Mutations in an antibody Fv designed against a bacterial nucleotide modification associated domain-containing protein

The target is a bacterial nucleotide modification associated domain-containing protein, or possibly one domain of it. The site consists mostly of loops and helices, including Cys30 to Asn33, Ser49 to Lys52, Arg132 and Val161 to Arg172.

Target sequence: MACRYFSYVIPRDYGFAPNPFGGKCTLATCKPNIRKVAKVGDWVFGTSSVAKGASARLVFAMKISEVTNFNDYYRNPDYQFKKPVMNGSLKKMYGDNIYHQISDETDELYWAQDDSHHSLPDGTQNPLNVKRDTETTDRVLISDLFYYFGSNGIKIPEALVGVVCKRGPGHREISQSCAQQLLKMIDNSADVGINGDPIMFTHTFQRYDGK

Starting Fv: VH: EVQLVQSGAEVKKPGASVKVSCKASGYTFTIYDIYWVRQAPGQGLEWIGEITPANGDTNFNEKFKSRATLTVDTSTSTAYLELSSLRSEDTAVYYCARLDEESYWGQGTLVTVSS VL: DIQMTQSPSSLSASVGDRVTITCKASQNIFFELAWFQQKPGKAPKGLIYSADELESGVPSRFSGSGSGTDFTLTISSLQPEDFATYYCQQGEDNSLTFGQGTKVEIK

This is the structural model for those sequences.
Amino acid sequence: MACRYFSYVIPRDYGFAPNPFGGKCTLATCKPNIRKVAKVGDWVFGTSSVAKGASARLVFAMKISEVTNFNDYYRNPDYQFKKPVMNGSLKKMYGDNIYHQISDETDELYWAQDDSHHSLPDGTQNPLNVKRDTETTDRVLISDLFYYFGSNGIKIPEALVGVVCKRGPGHREISQSCAQQLLKMIDNSADVGINGDPIMFTHTFQRYDGK
Amino acid sequence: EVQLVQSGAEVKKPGASVKVSCKASGYTFTIYDIYWVRQAPGQGLEWIGEITPANGDTNFNEKFKSRATLTVDTSTSTAYLELSSLRSEDTAVYYCARLDEESYWGQGTLVTVSS
Amino acid sequence: DIQMTQSPSSLSASVGDRVTITCKASQNIFFELAWFQQKPGKAPKGLIYSADELESGVPSRFSGSGSGTDFTLTISSLQPEDFATYYCQQGEDNSLTFGQGTKVEIK
Repeated sequence: MACRYFSYVIPRDYGFAPNPFGGKCTLATCKPNIRKVAKVGDWVFGTSSVAKGASARLVFAMKISEVTNFNDYYRNPDYQFKKPVMNGSLKKMYGDNIYHQISDETDELYWAQDDSHHSLPDGTQNPLNVKRDTETTDRVLISDLFYYFGSNGIKIPEALVGVVCKRGPGHREISQSCAQQLLKMIDNSADVGINGDPIMFTHTFQRYDGK
Repeated sequence: EVQLVQSGAEVKKPGASVKVSCKASGYTFTIYDIYWVRQAPGQGLEWIGEITPANGDTNFNEKFKSRATLTVDTSTSTAYLELSSLRSEDTAVYYCARLDEESYWGQGTLVTVSS
Repeated sequence: DIQMTQSPSSLSASVGDRVTITCKASQNIFFELAWFQQKPGKAPKGLIYSADELESGVPSRFSGSGSGTDFTLTISSLQPEDFATYYCQQGEDNSLTFGQGTKVEIK
């Protein structure tokens, strides 16, 4: 099948969605319409907000190497390092491996949320975030071939902005020709892997409160 | 500064087509999508579709997909909506808009479909 | 498609009142919610994007909140020029959907 190329705007880059650390770039929350359909071999691009006249910049690009689900991601020994460590560094606190299903005696399944960026201030489950993160899809996208720029985002050429960046609601699927131009630019100017810190790493750890 | 200026009101008979223009100024036309929205008298807003001026790609509300055509002329910074096989329920004000972190709307074009 | 339900469909309030309008999505739209104001005979005007971000030039008495499925537009102290119909709008699924509108009448 032909590869597909998706792009979307990242309004808040904590290193949570996507989480680029530990040799794997993961997208475990946000963008359910991409996560529902994207397959191994597809590419996902994230672009910066252009609020207040800011230039559009590339925040990350990743080639999907694996698609899994919350339960398998949570239980897989290879992805335990993606679980939050709430007394660790910012990159550890922003771990994205936070959901798994549990059952009660009636065989009803419930999502359990680990203490994380999406928990309440006291570290307990945030039911609004649990609903928001889990109700649409449980798919997790994983990449071992990625470029993460964060705060060191590269400027997207004006000739590509109109076709790469989705400056309205939703996401964009871009042509192979446009995606290859963008990938060539990236390969010429950056190394595979992490090229900068998440944009929000200039702040203390934050919990997402819907603001 | 940013302006979207639409063509004038139209009166059409059922079965005809209408073409509404939307001329953009005050910004780089090719870096923002153009959305088309209509409003029947006394009713709410209804999305018709959107077009990406940089490459002409379109996305439609399924309701209109078989009858609506969206085009752009980048040399004049103008977007067009053509709606065919008109019915009386297509009577509405038709708007073009730029819907992003700052939104801009055209003044609207009344299309009246009556026998 | 994602359905957007506004409440109330209309309301009357006095100048200076705090007004709240709610919008509920039929499924999770994260933050991809905008609010628009429309006065009679005029084109809509944007107020809020990304659920809680004020557009440039919009008075600070307007604020948005919410995420996921439940969203609120608040006017902290209603002014005579705020007499209008308000619409929420989502596009998370690449299919734009508007709420049915809330008419605010000043009494």

Binder residues carry the prefix H: (heavy) or L: (light), target residues carry none, and numbering is sequential along each chain. All structures and changes in binding come from computational prediction, not experiment. Each design is made from, and compared with, the best so far, called the template.

Design 1 carries L:N94Y and L:L96R and is a poorer predicted binder. In the starting CDR-L3, L:Asn94 hydrogen-bonds to the His171 backbone and L:Leu96 rests on Pro169. The variant cannot be placed reliably, but an added arginine plausibly fits badly near Lys166 and Arg172.

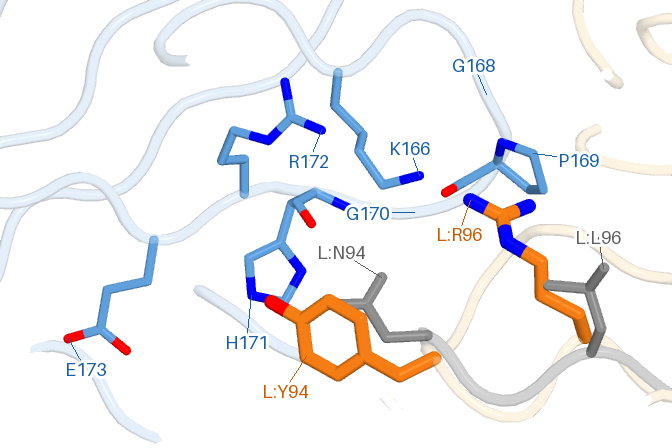
L:N94Y and L:L96R overlaid on the template pose near Pro169 and His171, with old side chains gray, new ones orange and target residues blue. Throughout, dashed lines are the polar contacts of just the one model drawn; a bond that most other predictions lack is treated as absent in the text.

Design 2 combines H:L99Q, L:Y49N and L:E92G, giving a poorer predicted binder. H:Leu99 only grazes Arg167 to Pro169, and framework L:Tyr49 grazes Ala51, whereas L:Glu92 hydrogen-bonds to Asn33 through side chain and backbone. Glycine cannot keep the side-chain bond, though the uncertain pose leaves the cause open.

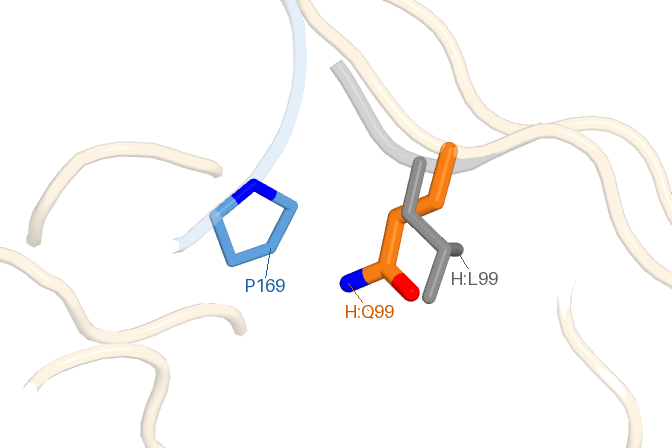
H:L99Q beside Pro169.

With H:I31V and H:Y32S in CDR-H1, design 3 is a much better predicted binder and becomes the template. H:Val31 keeps the packing on Val161 and adds Arg167. H:Ser32 gives up the tyrosine's hydrogen bond and packing with Arg167, which now forms a salt bridge with H:Asp100, despite also lying near the positive H:Arg98. H:Glu101 gains packing on Ser49. Removing the ring may free Arg167 to settle against CDR-H3.

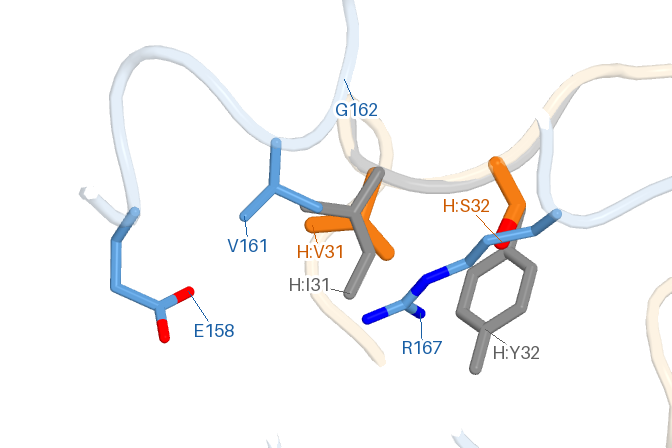
H:I31V and H:Y32S near Val161 and Arg167.

Design 4, with H:Y35F, H:T52S and L:D52E, is a much poorer predicted binder. The original residues hydrogen-bond to Lys166, hydrogen-bond to Arg172 and pair with Arg12, respectively. No dependable pose emerges, but phenylalanine necessarily lacks the hydroxyl that serves Lys166.

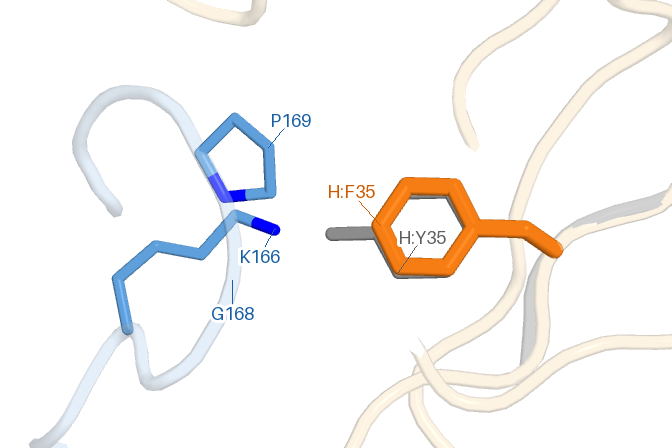
H:Y35F overlaid on the template pose near Lys166 and Pro169.

H:S32F and L:S50T make design 5 a much poorer predicted binder. The serines lie lightly against Arg167 and Arg12, respectively. The new binding mode is unresolved, although a ring at H:32 could crowd Arg167 again.

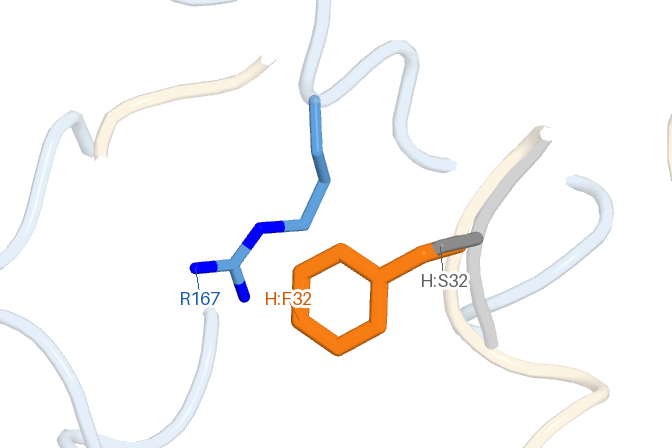
H:S32F beside Arg167.

Design 6 introduces H:Y35F, H:E101G and L:Y49D and is a much poorer predicted binder. In the template, H:Glu101 hydrogen-bonds to Ser49 and the backbone of Val50 and Ala51, while L:Tyr49 packs against Ala51. Stripping these side chains and the hydroxyl facing Lys166 probably removes support on two loops, and the model finds no convincing placement.

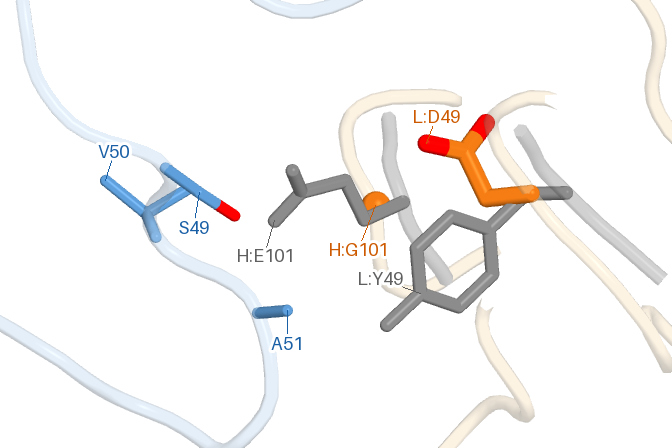
H:E101G and L:Y49D near Ser49, Val50 and Ala51.

The mutations H:L99V, H:D100L and L:Y49F in design 7 yield a much poorer predicted binder. Leucine cannot reproduce the H:Asp100 salt bridge to Arg167, and the other changes alter residues next to Pro169 and Ala51. With the pose in doubt, their contributions cannot be separated.

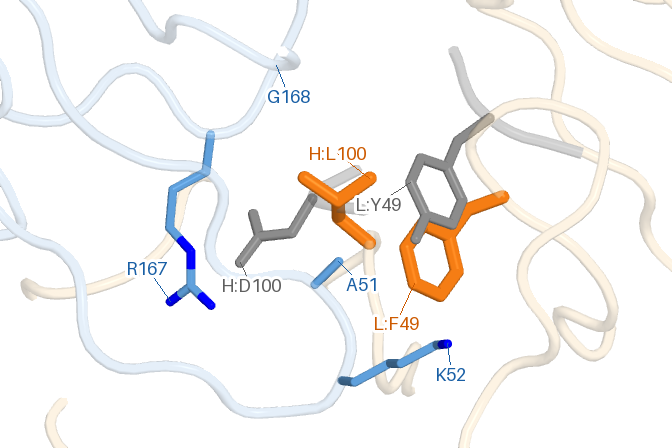
H:D100L and L:Y49F near Ala51 and Arg167.

Design 8 pairs H:D100E with L:F30L and is a poorer predicted binder. The longer H:Glu100 still packs on Arg167 but loses the salt bridge, suggesting that charge without the proper reach is insufficient. In CDR-L1, L:Leu30 keeps the phenylalanine's contact with Pro32 and trades Cys30 for Arg132.

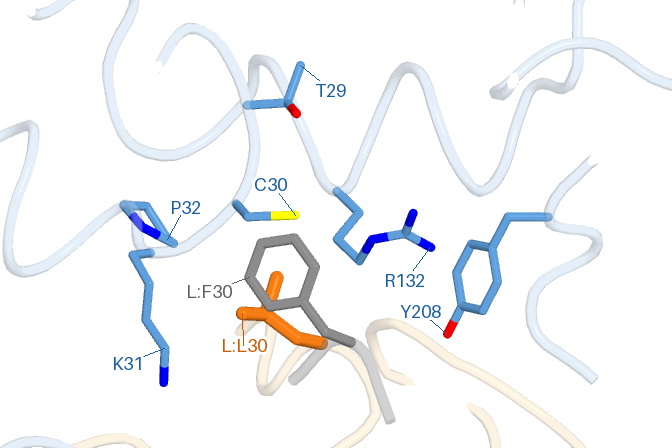
L:F30L near Cys30, Pro32 and Arg132.

Carrying H:V31Y and H:S32Y, design 9 is a much poorer predicted binder. H:Tyr31 packs on Val161 and Arg167 as valine does. H:Tyr32 regains its original hold on Arg167, while the H:Asp100 salt bridge and H:Glu101 packing on Ser49 disappear. This reversal of design 3 points to bulk at H:32 as the likely cost.

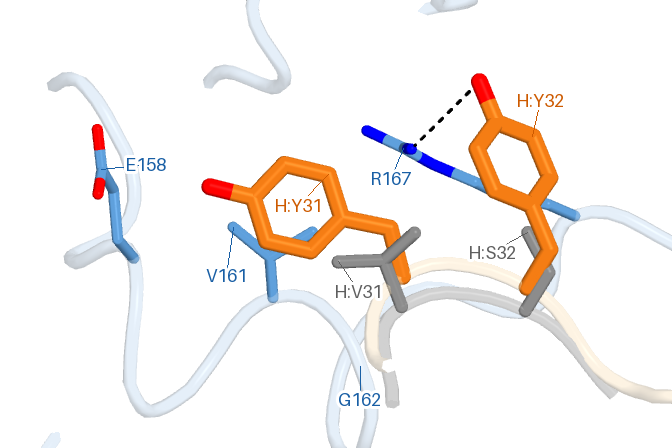
H:V31Y and H:S32Y near Val161 and Arg167.

Design 10 combines H:V31Y, H:D100G and L:F30D and is a better predicted binder, so it replaces the template. H:Tyr31 retains its packing and adds a hydrogen bond to Glu158. L:Asp30 still touches Pro32, and now bonds to the Lys31 backbone and pairs with Arg132. New contacts elsewhere reach Pro169, Lys52 and Thr136. These gains appear to outweigh the lost hydrogen bonds from H:Thr52 to Arg172 and L:Ser67 to Arg132. The Arg167 salt bridge also goes with H:Gly100, so it is evidently dispensable in this setting.

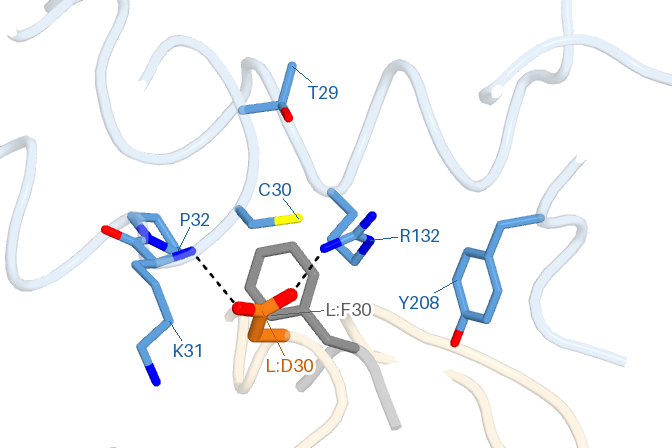
L:F30D near Lys31, Pro32 and Arg132.

H:E102D and L:F31D give design 11, a much better predicted binder and the new template. H:Asp102 preserves the glutamate's hydrogen bond to the Lys52 backbone. L:Asp31 exchanges aromatic packing on Pro11 for packing and a salt bridge with Arg132. H:Thr52 recovers Arg172, and L:Glu53 packs on Arg12. The added acid at Arg132 is the likeliest explanation, although neither mutation is tested alone.

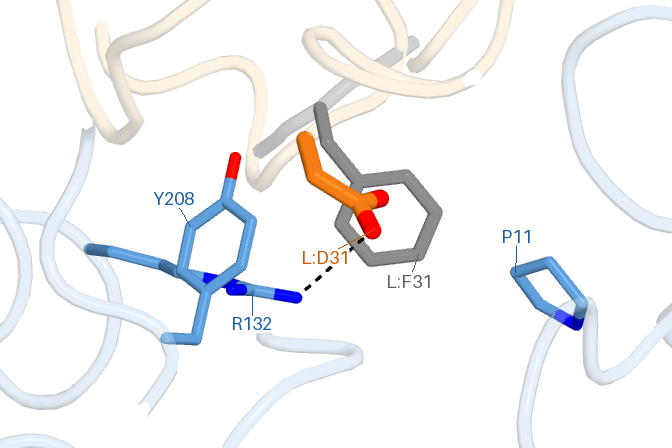
L:F31D near Pro11, Arg132 and Tyr208.

Design 12, with H:E50G and L:G91E, is a much poorer predicted binder. Lys166 loses its salt bridge to H:Glu50 and gains one to L:Glu91, where glycine only skims Pro169 and Gly170. H:Tyr31 also loses Arg167. An acid supplied from CDR-L3 apparently cannot substitute for the one in CDR-H2.

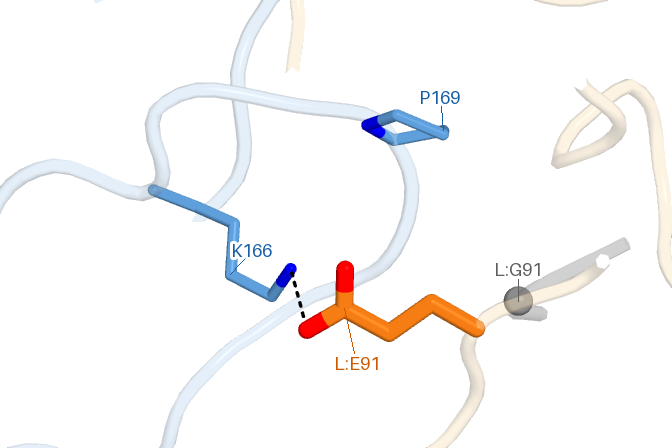
L:G91E near Lys166 and Pro169.

H:Y31D and L:D52G leave design 13 a comparable predicted binder, and the template is kept. H:Asp31 still packs on Val161 and forms a salt bridge with Arg167, but sits near the like-charged Glu158. L:Gly52 loses the aspartate's salt bridge to Arg12 and packing on Tyr208. Gains and losses may cancel.

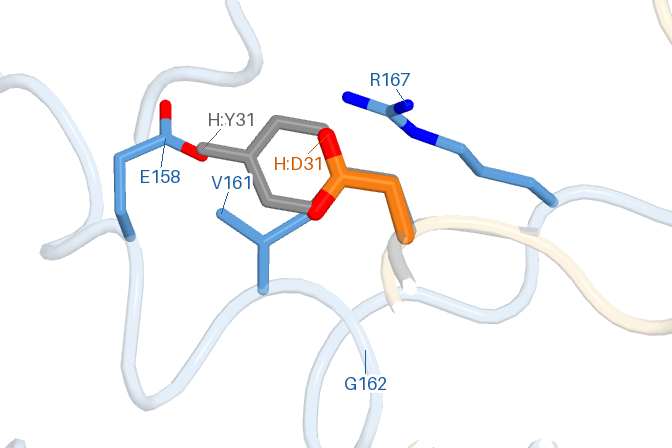
H:Y31D near Glu158, Val161 and Arg167.

Design 14 carries H:T30S, H:D33Y and H:E101Q and is a much poorer predicted binder. H:Thr30 has only marginal contact with Gly162, but H:Asp33 bridges Lys166 and Arg172, and H:Glu101 holds the Ser49 loop. The modelled Fv moves to another surface, with H:Tyr33 at Val85 and Asn87 and H:Gln101 near Met93, Thr204 and Phe205. H:Tyr35, H:Glu50 and H:Thr52 lose their partners too, suggesting that one or both acids anchor the pose.

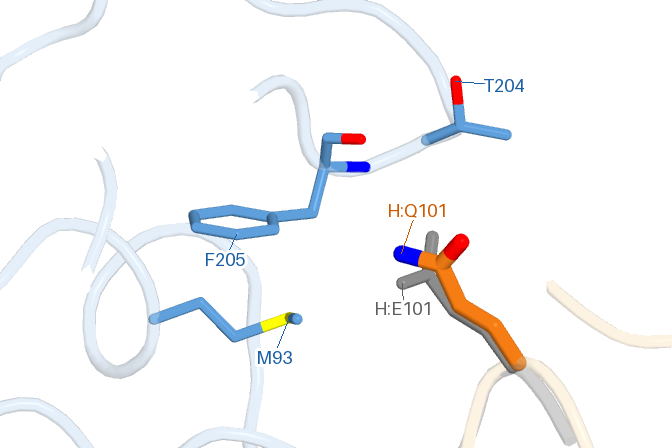
H:E101Q near Met93, Thr204 and Phe205, with the template overlaid on the new pose.

With H:S32Y and L:D30Y, design 15 is a poorer predicted binder. H:Tyr32 again engages Arg167. L:Tyr30 hydrogen-bonds to Cys30, Arg132 and Asp133, but forfeits the aspartate's salt bridges to Lys31 and Arg132. Neighboring L:Asp31 also loses Arg132, so the new hydrogen bonds seem a poor exchange for charge pairing.

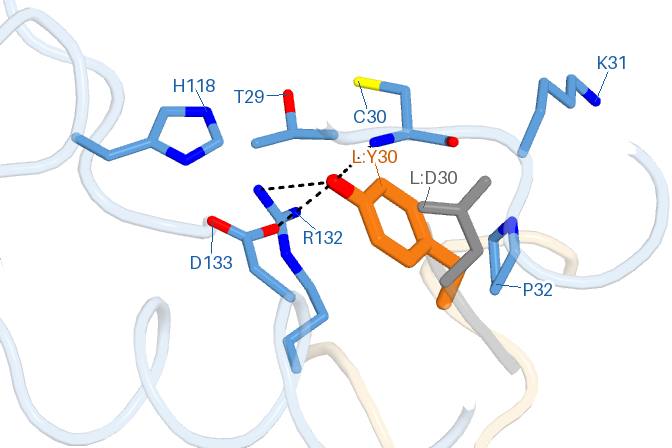
L:D30Y near Cys30, Arg132 and Asp133.

H:G100L and L:D30E make design 16 a much poorer predicted binder. H:Leu100 packs on Arg167, where glycine only brushes Gly168. L:Glu30 keeps the Lys31 salt bridge, but both it and L:Asp31 lose Arg132, and L:Asp52 leaves Tyr208. Larger side chains may displace the Fv at either position.

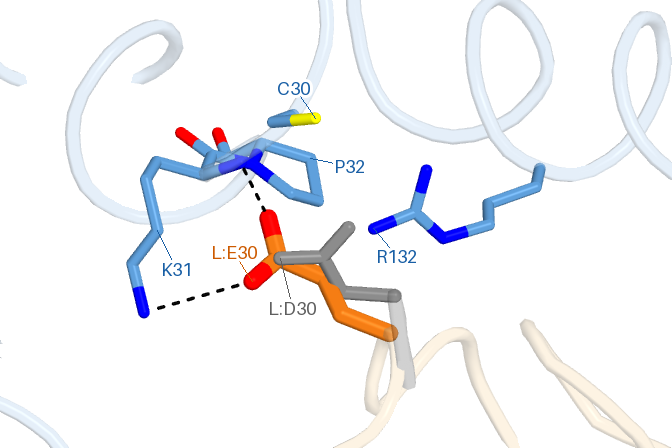
L:D30E near Lys31, Pro32 and Arg132.

Design 11 is the best overall, a much better predicted binder than the starting Fv, with a confidently modelled interface. Relative to the start it carries H:I31Y, H:Y32S, H:D100G, H:E102D, L:F30D and L:F31D.

Final Fv: VH: EVQLVQSGAEVKKPGASVKVSCKASGYTFTYSDIYWVRQAPGQGLEWIGEITPANGDTNFNEKFKSRATLTVDTSTSTAYLELSSLRSEDTAVYYCARLGEDSYWGQGTLVTVSS VL: DIQMTQSPSSLSASVGDRVTITCKASQNIDDELAWFQQKPGKAPKGLIYSADELESGVPSRFSGSGSGTDFTLTISSLQPEDFATYYCQQGEDNSLTFGQGTKVEIK

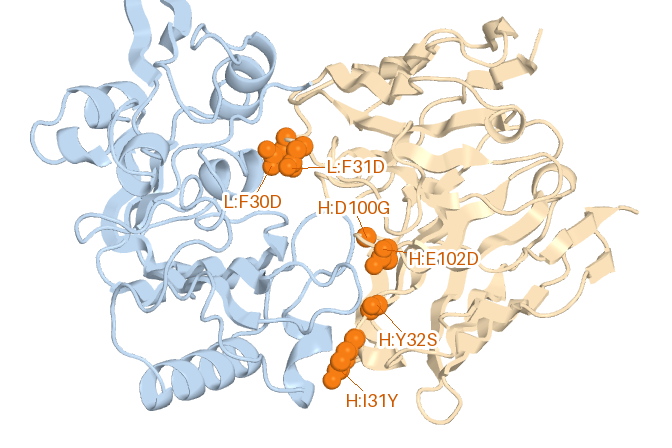
The final complex, with the target pale blue, the binder pale orange and side chains that differ from the start as orange spheres.

The predictions favor short, well-placed acids against this basic surface. H:Asp33 and H:Glu50, supported by the hydroxyls of H:Tyr35 and H:Thr52, hold Lys166 and Arg172. L:Asp30, L:Asp31 and L:Glu32 engage Lys31 and Arg132, while H:Glu101 hydrogen-bonds to the Ser49 loop. Polar L:Glu92 and L:Asn94 serve Asn33 and His171. Small residues appear best at H:32 and H:100, near Arg167, whereas H:31 accepts varied side chains that pack on Val161, and the acid at L:52 may be expendable. Because mutations are always tested together, these assignments remain inferences. The predictions disfavor rings at H:32, leucine at H:100, glutamate or tyrosine in place of L:Asp30, and removal or relocation of the groups that hold Lys166.